# An antibody Fv against an HPt domain-containing protein

The starting design is an antibody Fv, with a heavy chain (HC) and a light chain (LC), set against the helices and connecting loops of an HPt domain-containing protein from Eubacteriales. All structures here are modeled, and every effect on binding is a prediction rather than a measurement.

Target: MNLEELAGTIQMDLQGTLARFGGSRALLVRFLKKFPQDTTFETLKEAVAAGDDATVERAAHTLKGVAANLGLEPVRAGSDALVTAVRTGRQAEIPALFETLRADYEAAGTAIAALAE

Starting design: VH: EVQLQESGPSLVKPSQTLSLTCSVTGDKVEYRAWSWIRKFPGNKLEYMGYISYSDITIYHPSLKSRISITRDTSKNQYYLQLNSVTTEDTATYYCASSTGSVWGAGTTVTVSS VL: DIVLTQSPATLSVTPGDSVSLSCRASQSVEDYLHWYQQKSHESPRLLIKYANLLESGIPSRFSGSGSGTDFTLSINSVETEDFGMYFCQQAKKKIATFGGGTKLEIK

In silico complex, binder last:
């Protein structure tokens, strides 16, 4: 799977992201391969399970920034939805919003693992 | 529209327990995180603690030995208990959403013999 | 503990003036800084959240700026209903702290 196929599979903004990486495909691939190794998602998952909404907001905010930098739009949007739910006092929405994000995060991880550039 | 209303005694004797109720309307108490905040004479505000949507509580370190925040989903209320009060606990007590977007009107509690 | 220092303690102005209120944090709170108004005999009212986001229903003459340790609340063309106390609050820590307040009063 190359970057163009990856972007089609997980709705990645390849053109905008590549520009942020100075046009370097190799650099982008390196950072994409690091994305599944970040512990932020595990922190978020544990906080959701514990009902710790403050930690949910912090971890989701971090994940949103990382996903935005890598053009991983579904992960960015799902992370932003969690941040917004906490920041606007809709904490009861956290479990459902997290399940949507988890599905998109896992799909991104699977597709990145198949990346061969 | 979410609305909050504090209720409880206006006078408490030293060494007693201060108990306050916050009644929530316009939303379910288990849907948000809720706080207790107090304002001392002299306009100093103190964030006392909060209860999460999942019943987890976080307390100000100086209060954690004598504070309890609980809720009752059947009455749609959450509560403050502050044990062993002194005159230094004289303040106006507010319930509020954790975001600070909604506040009760406040209730003034005097701790005096 | 994160200490918030507000200045000036009192600001005397005429309606129509534009003003700025300062809040300084003892350590970085990033953008986890909120501004409240409290008029006499009222509860606090959230004005600005996360340093610069206007709360719904708050007039656009209020604005916030800053990040890290130095923050400003600005009121463009003060109106008579704006007089009262203004507090900053950090929410970087799970237990928030408040500044000592600035009193905005009529000259």
């Amino acid at each position: 799977m190359n970057l163009e196929e990856l972007a089609g599979t997980i709705q990645m903004d390849l053109q905008g992201t590549l520009a942020r990486f100075g046009g370097s495909r190799a650099l982008l691939v390196r950072f994409l391969k690091k994305f599944p190794q970040d512990t932020t998602f595990e922190t978020l998952k544990e906080a959701v399970a514990a009902g710790d909404d403050a930690t949910v907001e912090r971890a989701a905010h971090t994940l949103k920034g990382v996903a935005a930098n890598l053009g991983l739009e579904p992960v960015r949007a799902g992370s932003d939805a969690l941040v917004t739910a906490v920041r606007t006092g809709r904490q009861a929405e956290i479990p459902a919003l997290f399940e949507t994000l988890r599905a998109d995060y896992e799909a991104a991880g699977t597709a990145i693992a198949a990346l061969a550039e | 529209e979410v609305q909050l209303q504090e209720s409880g005694p206006s006078l408490v004797k030293p060494s007693q327990t201060l108990s306050l109720t916050c009644s929530v309307t316009g939303d379910k108490v288990e849907y948000r995180a809720w706080s207790w905040i107090r304002k001392f004479p002299g306009n100093k505000l103190e964030y006392m603690g909060y209860i999460s949507y999942s019943d987890i509580t976080i307390y100000h370190p100086s209060l954690k030995s004598r504070i309890s925040i609980t809720r009752d989903t059947s009455k749609n209320q959450y509560y403050l208990q502050l044990n062993s009060v002194t005159t230094e606990d004289t303040a106006t007590y507010y319930c509020a959403s954790s975001t600070g977007s909604v506040w009760g009107a406040g209730t003034t509690v005097t701790v005096s013999s | 503990d994160i200490v918030l220092t507000q200045s000036p303690a009192t600001l005397s102005v005429t309606p129509g003036d534009s003003v700025s209120l300062s809040c300084r944090a003892s350590q970085s709170v990033e953008d986890y800084l909120h501004w409240y108004q409290q008029k006499s005999h009222e509860s606090p009212r959230l004005l600005i959240k996360y340093a610069n986001l206007l709360e719904s229903g708050i007039p656009s003459r209020f604005s916030g700026s800053g990040s890290g340790t130095d923050f400003t609340l600005s009121i463009n063309s003060v109106e008579t209903e704006d007089f009262g106390m203004y507090f900053c609050q950090q929410a970087k820590k799970k237990i928030a702290t408040f500044g000592g307040g600035t009193k905005l009063e009529i000259k």

Numbering is sequential along each chain. Binder residues carry HC or LC, and all others belong to the target.

In CDR-H2, HC Y53 lies against target G51, D53, Q91 and I94, while HC Y31 and HC R32 of CDR-H1 hydrogen-bond to the backbone between G89 and A92. The light chain meets the charged residues D52, E57, R58 and R87. Each candidate is built on the baseline, the best design so far, and compared with it.

## LC K94->V

LC K94, in CDR-L3, forms a salt bridge with target D52 and rests against A54. Valine here is predicted to weaken binding greatly and is not kept. No reliable pose emerges, so one can only infer that, in this arrangement, a wholly nonpolar side chain is a poor neighbor for the acid.

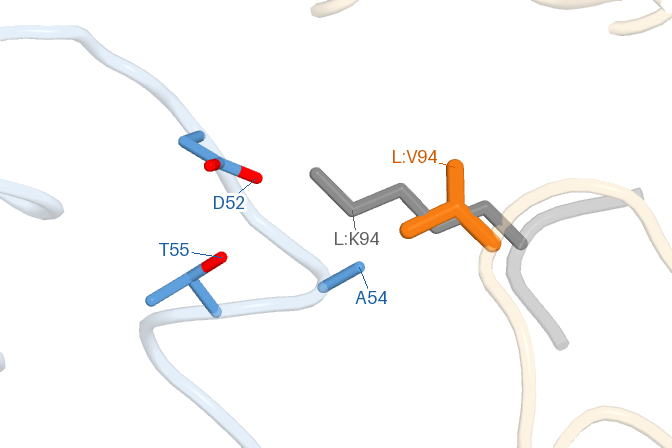
LC K94->V with target D52, A54 and T55, showing the old side chain in gray, the new in orange and the target's residues in blue. In every panel, a dashed line is a polar contact in that particular model; the discussion ignores those that don't recur across predictions.

## LC A91->S

LC A91, also in CDR-L3, hydrogen-bonds to target R58 through its backbone. The serine candidate ranks about level with the baseline, and alanine stays. The bond persists, and the added hydroxyl apparently contributes little.

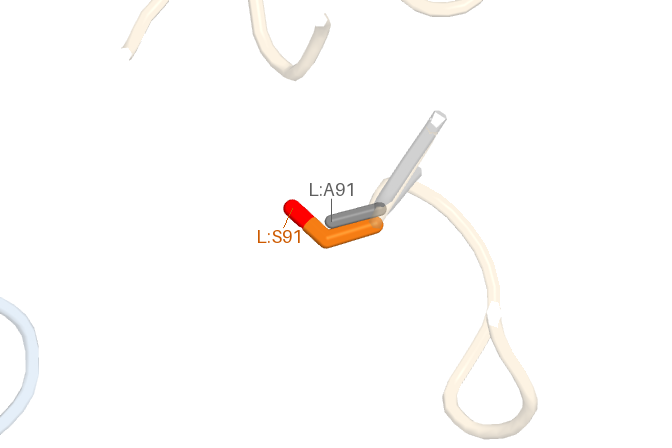
LC A91->S, with no target residue near enough to be drawn.

## HC S52->T + HC S54->K

In CDR-H2, HC S52 only grazes target G51 and D53, while HC S54 sits against G51 and hydrogen-bonds to its backbone. The pair is predicted to strengthen binding and enters the baseline.

HC T52 takes over the bond to G51, HC K54 stays against that glycine, and HC S98 loses its hydrogen bond to Q91. Threonine's branching may hold its hydroxyl toward the exposed backbone, but neither substitution can be credited alone.

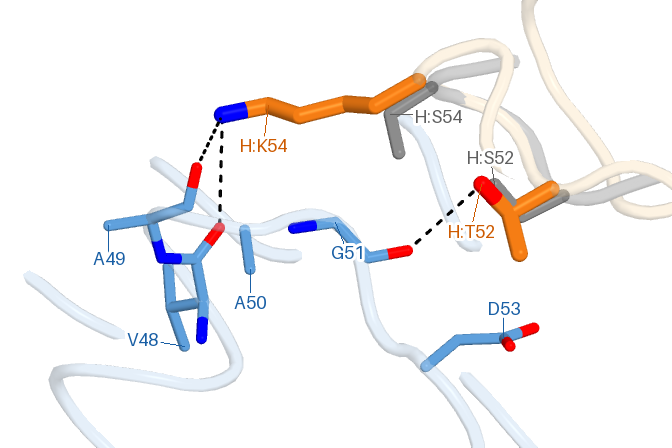
HC S52->T + HC S54->K with target V48, A49, A50, G51 and D53.

## HC Y53->D + HC I56->L

HC Y53 spreads across target G51, D53, Q91 and I94, and nearby HC I56 brushes A50 and G51. This candidate ranks far lower and is set aside.

Both new residues make only glancing contact, and the pose shifts. CDR-H2 gains hydrogen bonds to A50 and D52, while CDR-H1 loses those to G89 and A92. Replacing a broad ring with a short acid near target D53 is a likely cost, though the leucine may contribute.

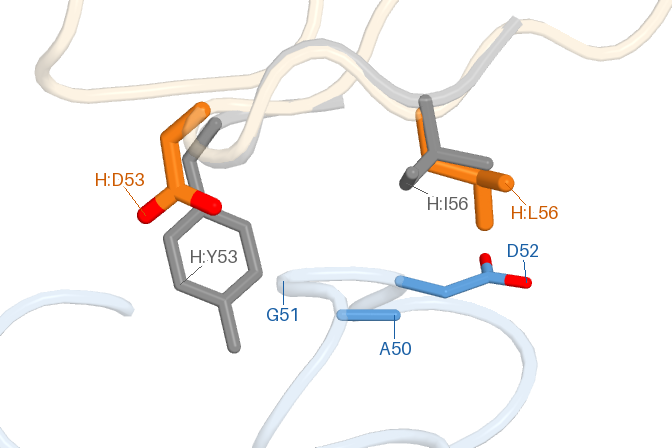
HC Y53->D + HC I56->L with target A50, G51 and D52, the old binder overlaid on the new pose.

## HC Y31->F + LC Y32->R

HC Y31 lies against target A92, their backbones hydrogen-bonded. LC Y32, in CDR-L1, covers E57 and R58 and hydrogen-bonds to E57. Together the substitutions are predicted to diminish binding, so the baseline stands.

HC F31 preserves the tyrosine's contacts. LC R32 forms a salt bridge with E57 but brings positive charge close to R58 and R87. Repulsion plausibly outweighs the bridge, although the two changes are not tested separately.

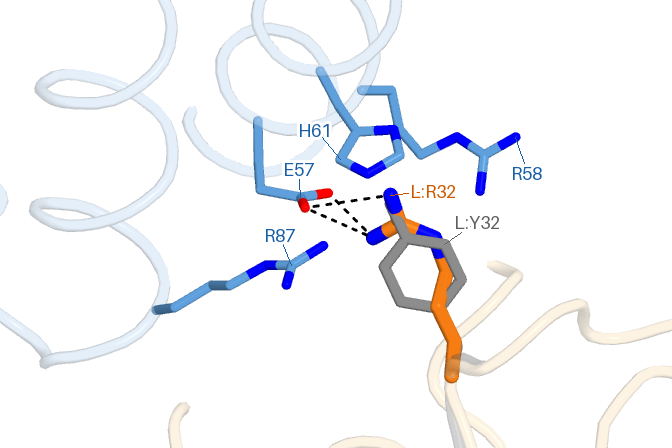
LC Y32->R with target E57, R58, H61 and R87.

## LC K92->A

The backbone of LC K92, in CDR-L3, hydrogen-bonds to target R58. With alanine the design ranks lower, and lysine is retained. That bond survives, but R58 loses its bond to LC A91 and gains a salt bridge with LC E30. This exchange does not clearly explain the decline.

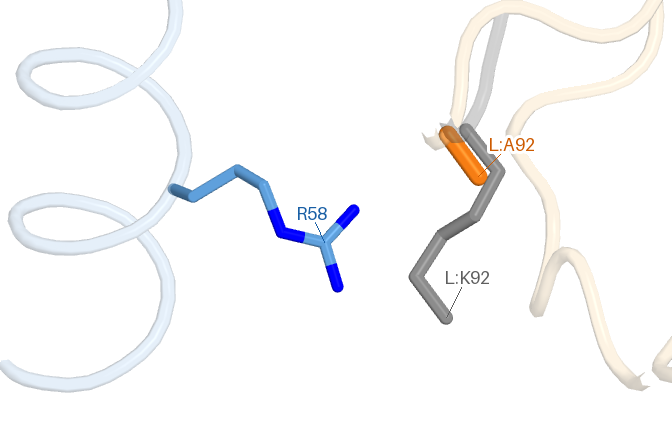
LC K92->A with target R58.

## HC A33->Q

HC A33, in CDR-H1, makes faint contact with target D53 and Q91. Glutamine is predicted to weaken binding sharply and is dropped.

It hydrogen-bonds to the D53 backbone, and CDR-H2 gains bonds to A50 and D52, but the CDR-H1 bonds to G89 and A92 disappear. The longer side chain may not fit without displacing its neighbors.

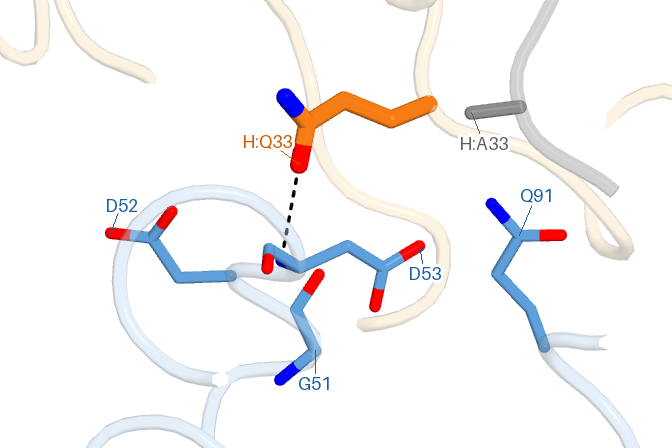
HC A33->Q with target G51, D52, D53 and Q91.

## HC Y53->R

The ring of HC Y53 contacts target G51, D53, Q91 and I94 without forming a hydrogen bond. Arginine is predicted to boost binding, and this candidate becomes the baseline.

HC R53 forms a salt bridge with D53, bonds backbone to backbone with G51 and still lies along Q91. The pose shifts: HC Y50 hydrogen-bonds to D52 and HC T52 to the A50 backbone, while CDR-H1 gives up its bonds to G89 and A92. A similar exchange accompanies two earlier candidates that rank far lower, so the benefit probably comes from arginine's reach and complementary charge.

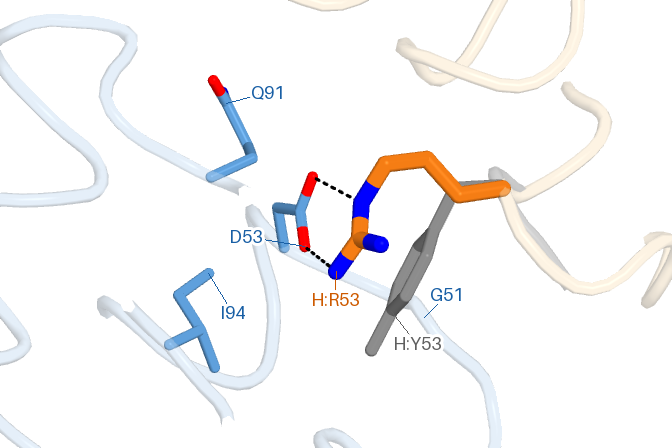
HC Y53->R with target G51, D53, Q91 and I94, the old binder overlaid on the new pose.

## HC T52->Y

HC T52 now hydrogen-bonds to the backbone of target A50 and nestles against G51 and D52. The tyrosine candidate ranks far lower, leaving the baseline unchanged. No dependable pose is found; presumably the ring is too large for a position so close to the target's loop.

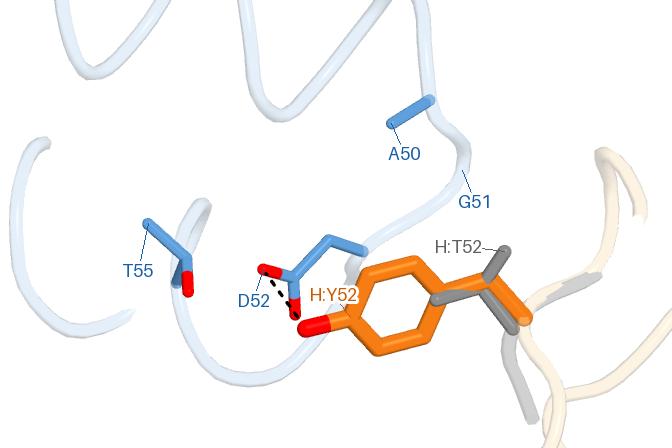
HC T52->Y with target A50, G51, D52 and T55.

## HC R53->Q + LC K92->Q

HC R53 pairs with target D53 and contacts G51 and Q91, while the LC K92 backbone bonds to R58. The two glutamines are predicted to weaken binding and are not carried forward.

Both keep their backbone hydrogen bonds, but HC Q53 loses the salt bridge and the packing against D53 and Q91, and HC K54 leaves G51. The missing charge pair is a likely cause, though the light-chain substitution may share responsibility.

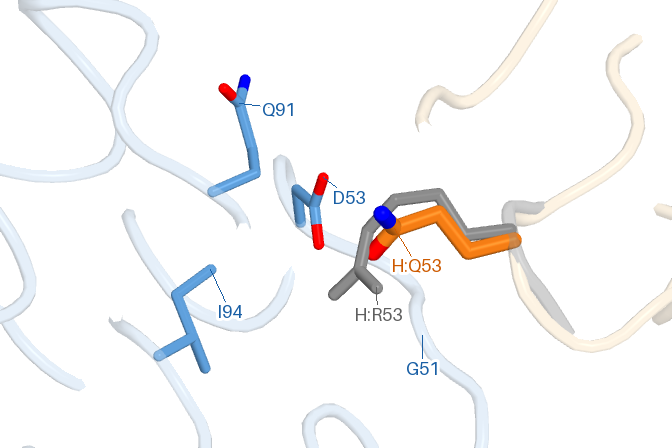
HC R53->Q with target G51, D53, Q91 and I94.

## HC T52->V

HC T52 offers its hydroxyl to the target A50 backbone, beside G51 and D52. Valine, of nearly the same shape, is predicted to diminish binding greatly, so threonine remains.

HC V52 touches A50 and D52 without a hydrogen bond. HC R53 also loses its backbone bond to G51, and HC K54 its contact there. The hydroxyl therefore seems to help align this whole stretch of CDR-H2.

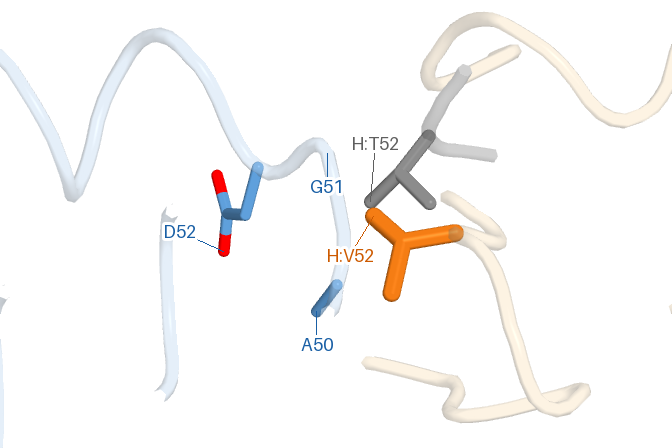
HC T52->V with target A50, G51 and D52.

## HC R53->S

HC R53 spans target G51, D53 and Q91. Serine in its place ranks lower and is not adopted. It scarcely reaches G51, and the salt bridge and backbone bond are gone. A new bond from LC K49 to the R87 backbone apparently cannot compensate, which supports a role for arginine's length and charge.

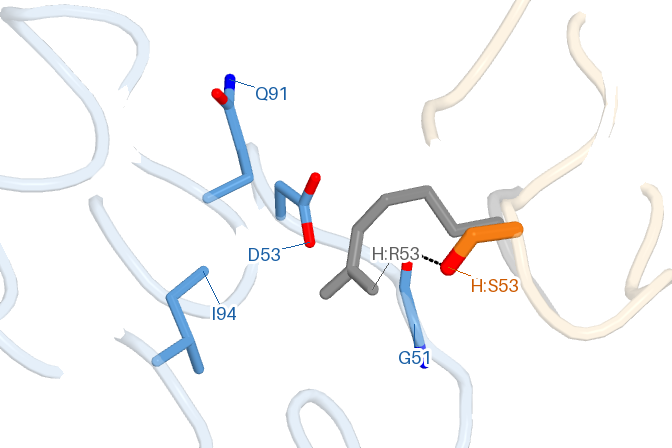
HC R53->S with target G51, D53, Q91 and I94.

## LC K94->S

In the current pose, LC K94 forms a salt bridge with target D52 and leans on T55. Serine leaves predicted binding essentially unchanged, and the baseline keeps lysine.

LC S94 hydrogen-bonds to R58 instead, so the bridge appears dispensable here. The contrast with valine could reflect serine's polarity or the shifted pose, in which HC Y50 also engages D52.

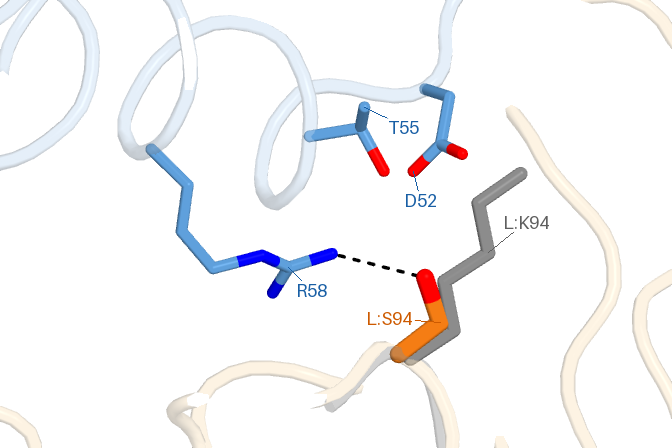
LC K94->S with target D52, T55 and R58.

## HC D55->G + LC K94->T

HC D55, in CDR-H2, has no lasting contact with the target, whereas LC K94 meets D52 and T55. The candidate ranks about the same, and neither substitution is kept.

HC G55 likewise makes no stable contact, LC T94 just skims R58, and HC K54 leaves G51. Unless the glycine offsets a loss, this again suggests that the salt bridge matters little in this pose.

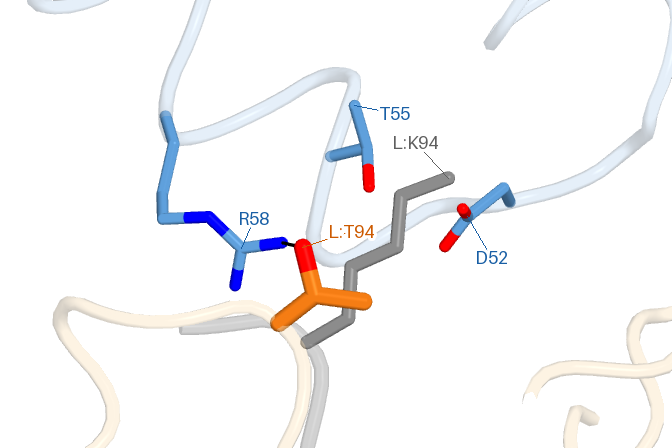
LC K94->T with target D52, T55 and R58.

## LC Y32->D

LC Y32 hydrogen-bonds to target E57 and lies over E57 and R58. Aspartate is predicted to strengthen binding and joins the baseline.

LC D32 rests against R58, though no salt bridge appears. HC A33 gains a backbone hydrogen bond to D53, and both it and HC T99 settle against that residue. Meanwhile HC K54 leaves G51, LC Y50 leaves R87, and LC K92 loses its bond to R58. Removing the ring may let the Fv seat more closely around D53.

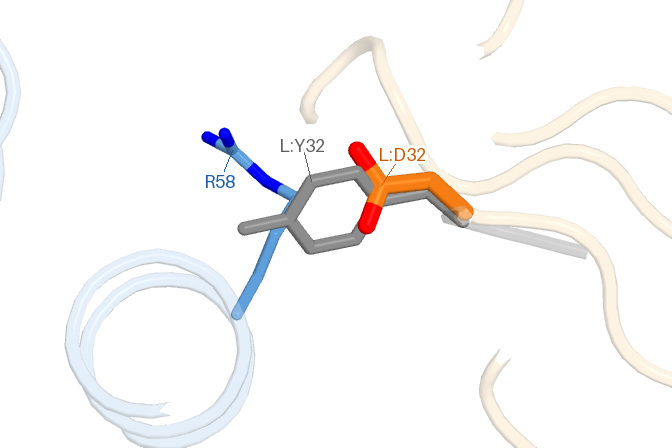
LC Y32->D with target R58, the old binder overlaid on the new pose.

## LC D32->S

LC D32 lies against target R58. Serine makes no appreciable difference to the ranking, so aspartate stays. LC S32 touches R58 only lightly, LC K92 regains its backbone bond to R58, and LC Y50 loses a hydrogen bond to E57. Small size thus seems more important here than negative charge.

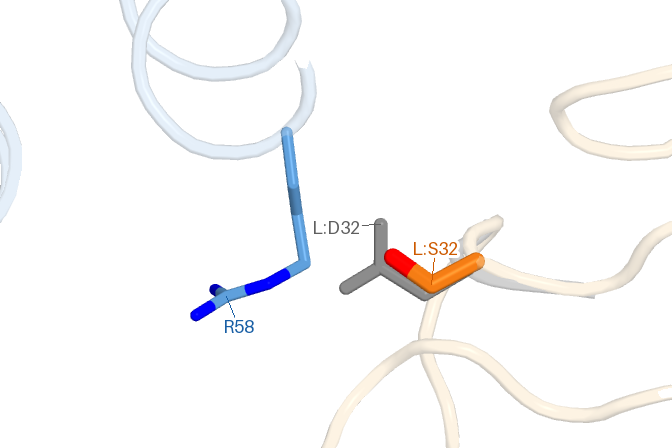
LC D32->S with target R58.

## The final design

The best design carries HC S52->T + HC Y53->R + HC S54->K + LC Y32->D. It ranks far higher than the start, and its interface is modeled with confidence.

Final sequence: VH: EVQLQESGPSLVKPSQTLSLTCSVTGDKVEYRAWSWIRKFPGNKLEYMGYITRKDITIYHPSLKSRISITRDTSKNQYYLQLNSVTTEDTATYYCASSTGSVWGAGTTVTVSS VL: DIVLTQSPATLSVTPGDSVSLSCRASQSVEDDLHWYQQKSHESPRLLIKYANLLESGIPSRFSGSGSGTDFTLSINSVETEDFGMYFCQQAKKKIATFGGGTKLEIK

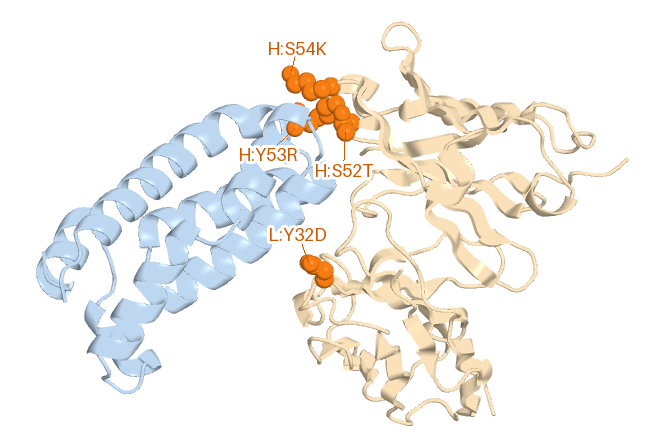
The final complex, with the target in pale blue, the binder in pale orange and the side chains that differ from the start as orange spheres.

## What this target wants from a binder

The predictions favor a heavy chain fitted closely to target A50 through D53. HC position 52 does best with threonine, compact and able to hydrogen-bond to backbone, and HC position 53 with arginine, which pairs with D53. HC Y50 bonds to D52, and a small HC A33 sits against D53.

On the light chain, they favor a small polar residue at position 32, beside R58. In the final model, LC Y50 engages E57, R58 and H61, the LC A91 backbone bonds to R58, and LC K49 and LC E55 pair with E57 and R87 respectively. LC position 94 accepts lysine or a small polar residue once HC R53 is present.

The predictions argue against bulk at HC positions 33 and 52, removal of the HC T52 hydroxyl, alanine at LC position 92 and, at least in the starting pose, valine at LC position 94. Paired substitutions also suggest avoiding like charges: an acid facing target D53, or an arginine beside target R58 and R87.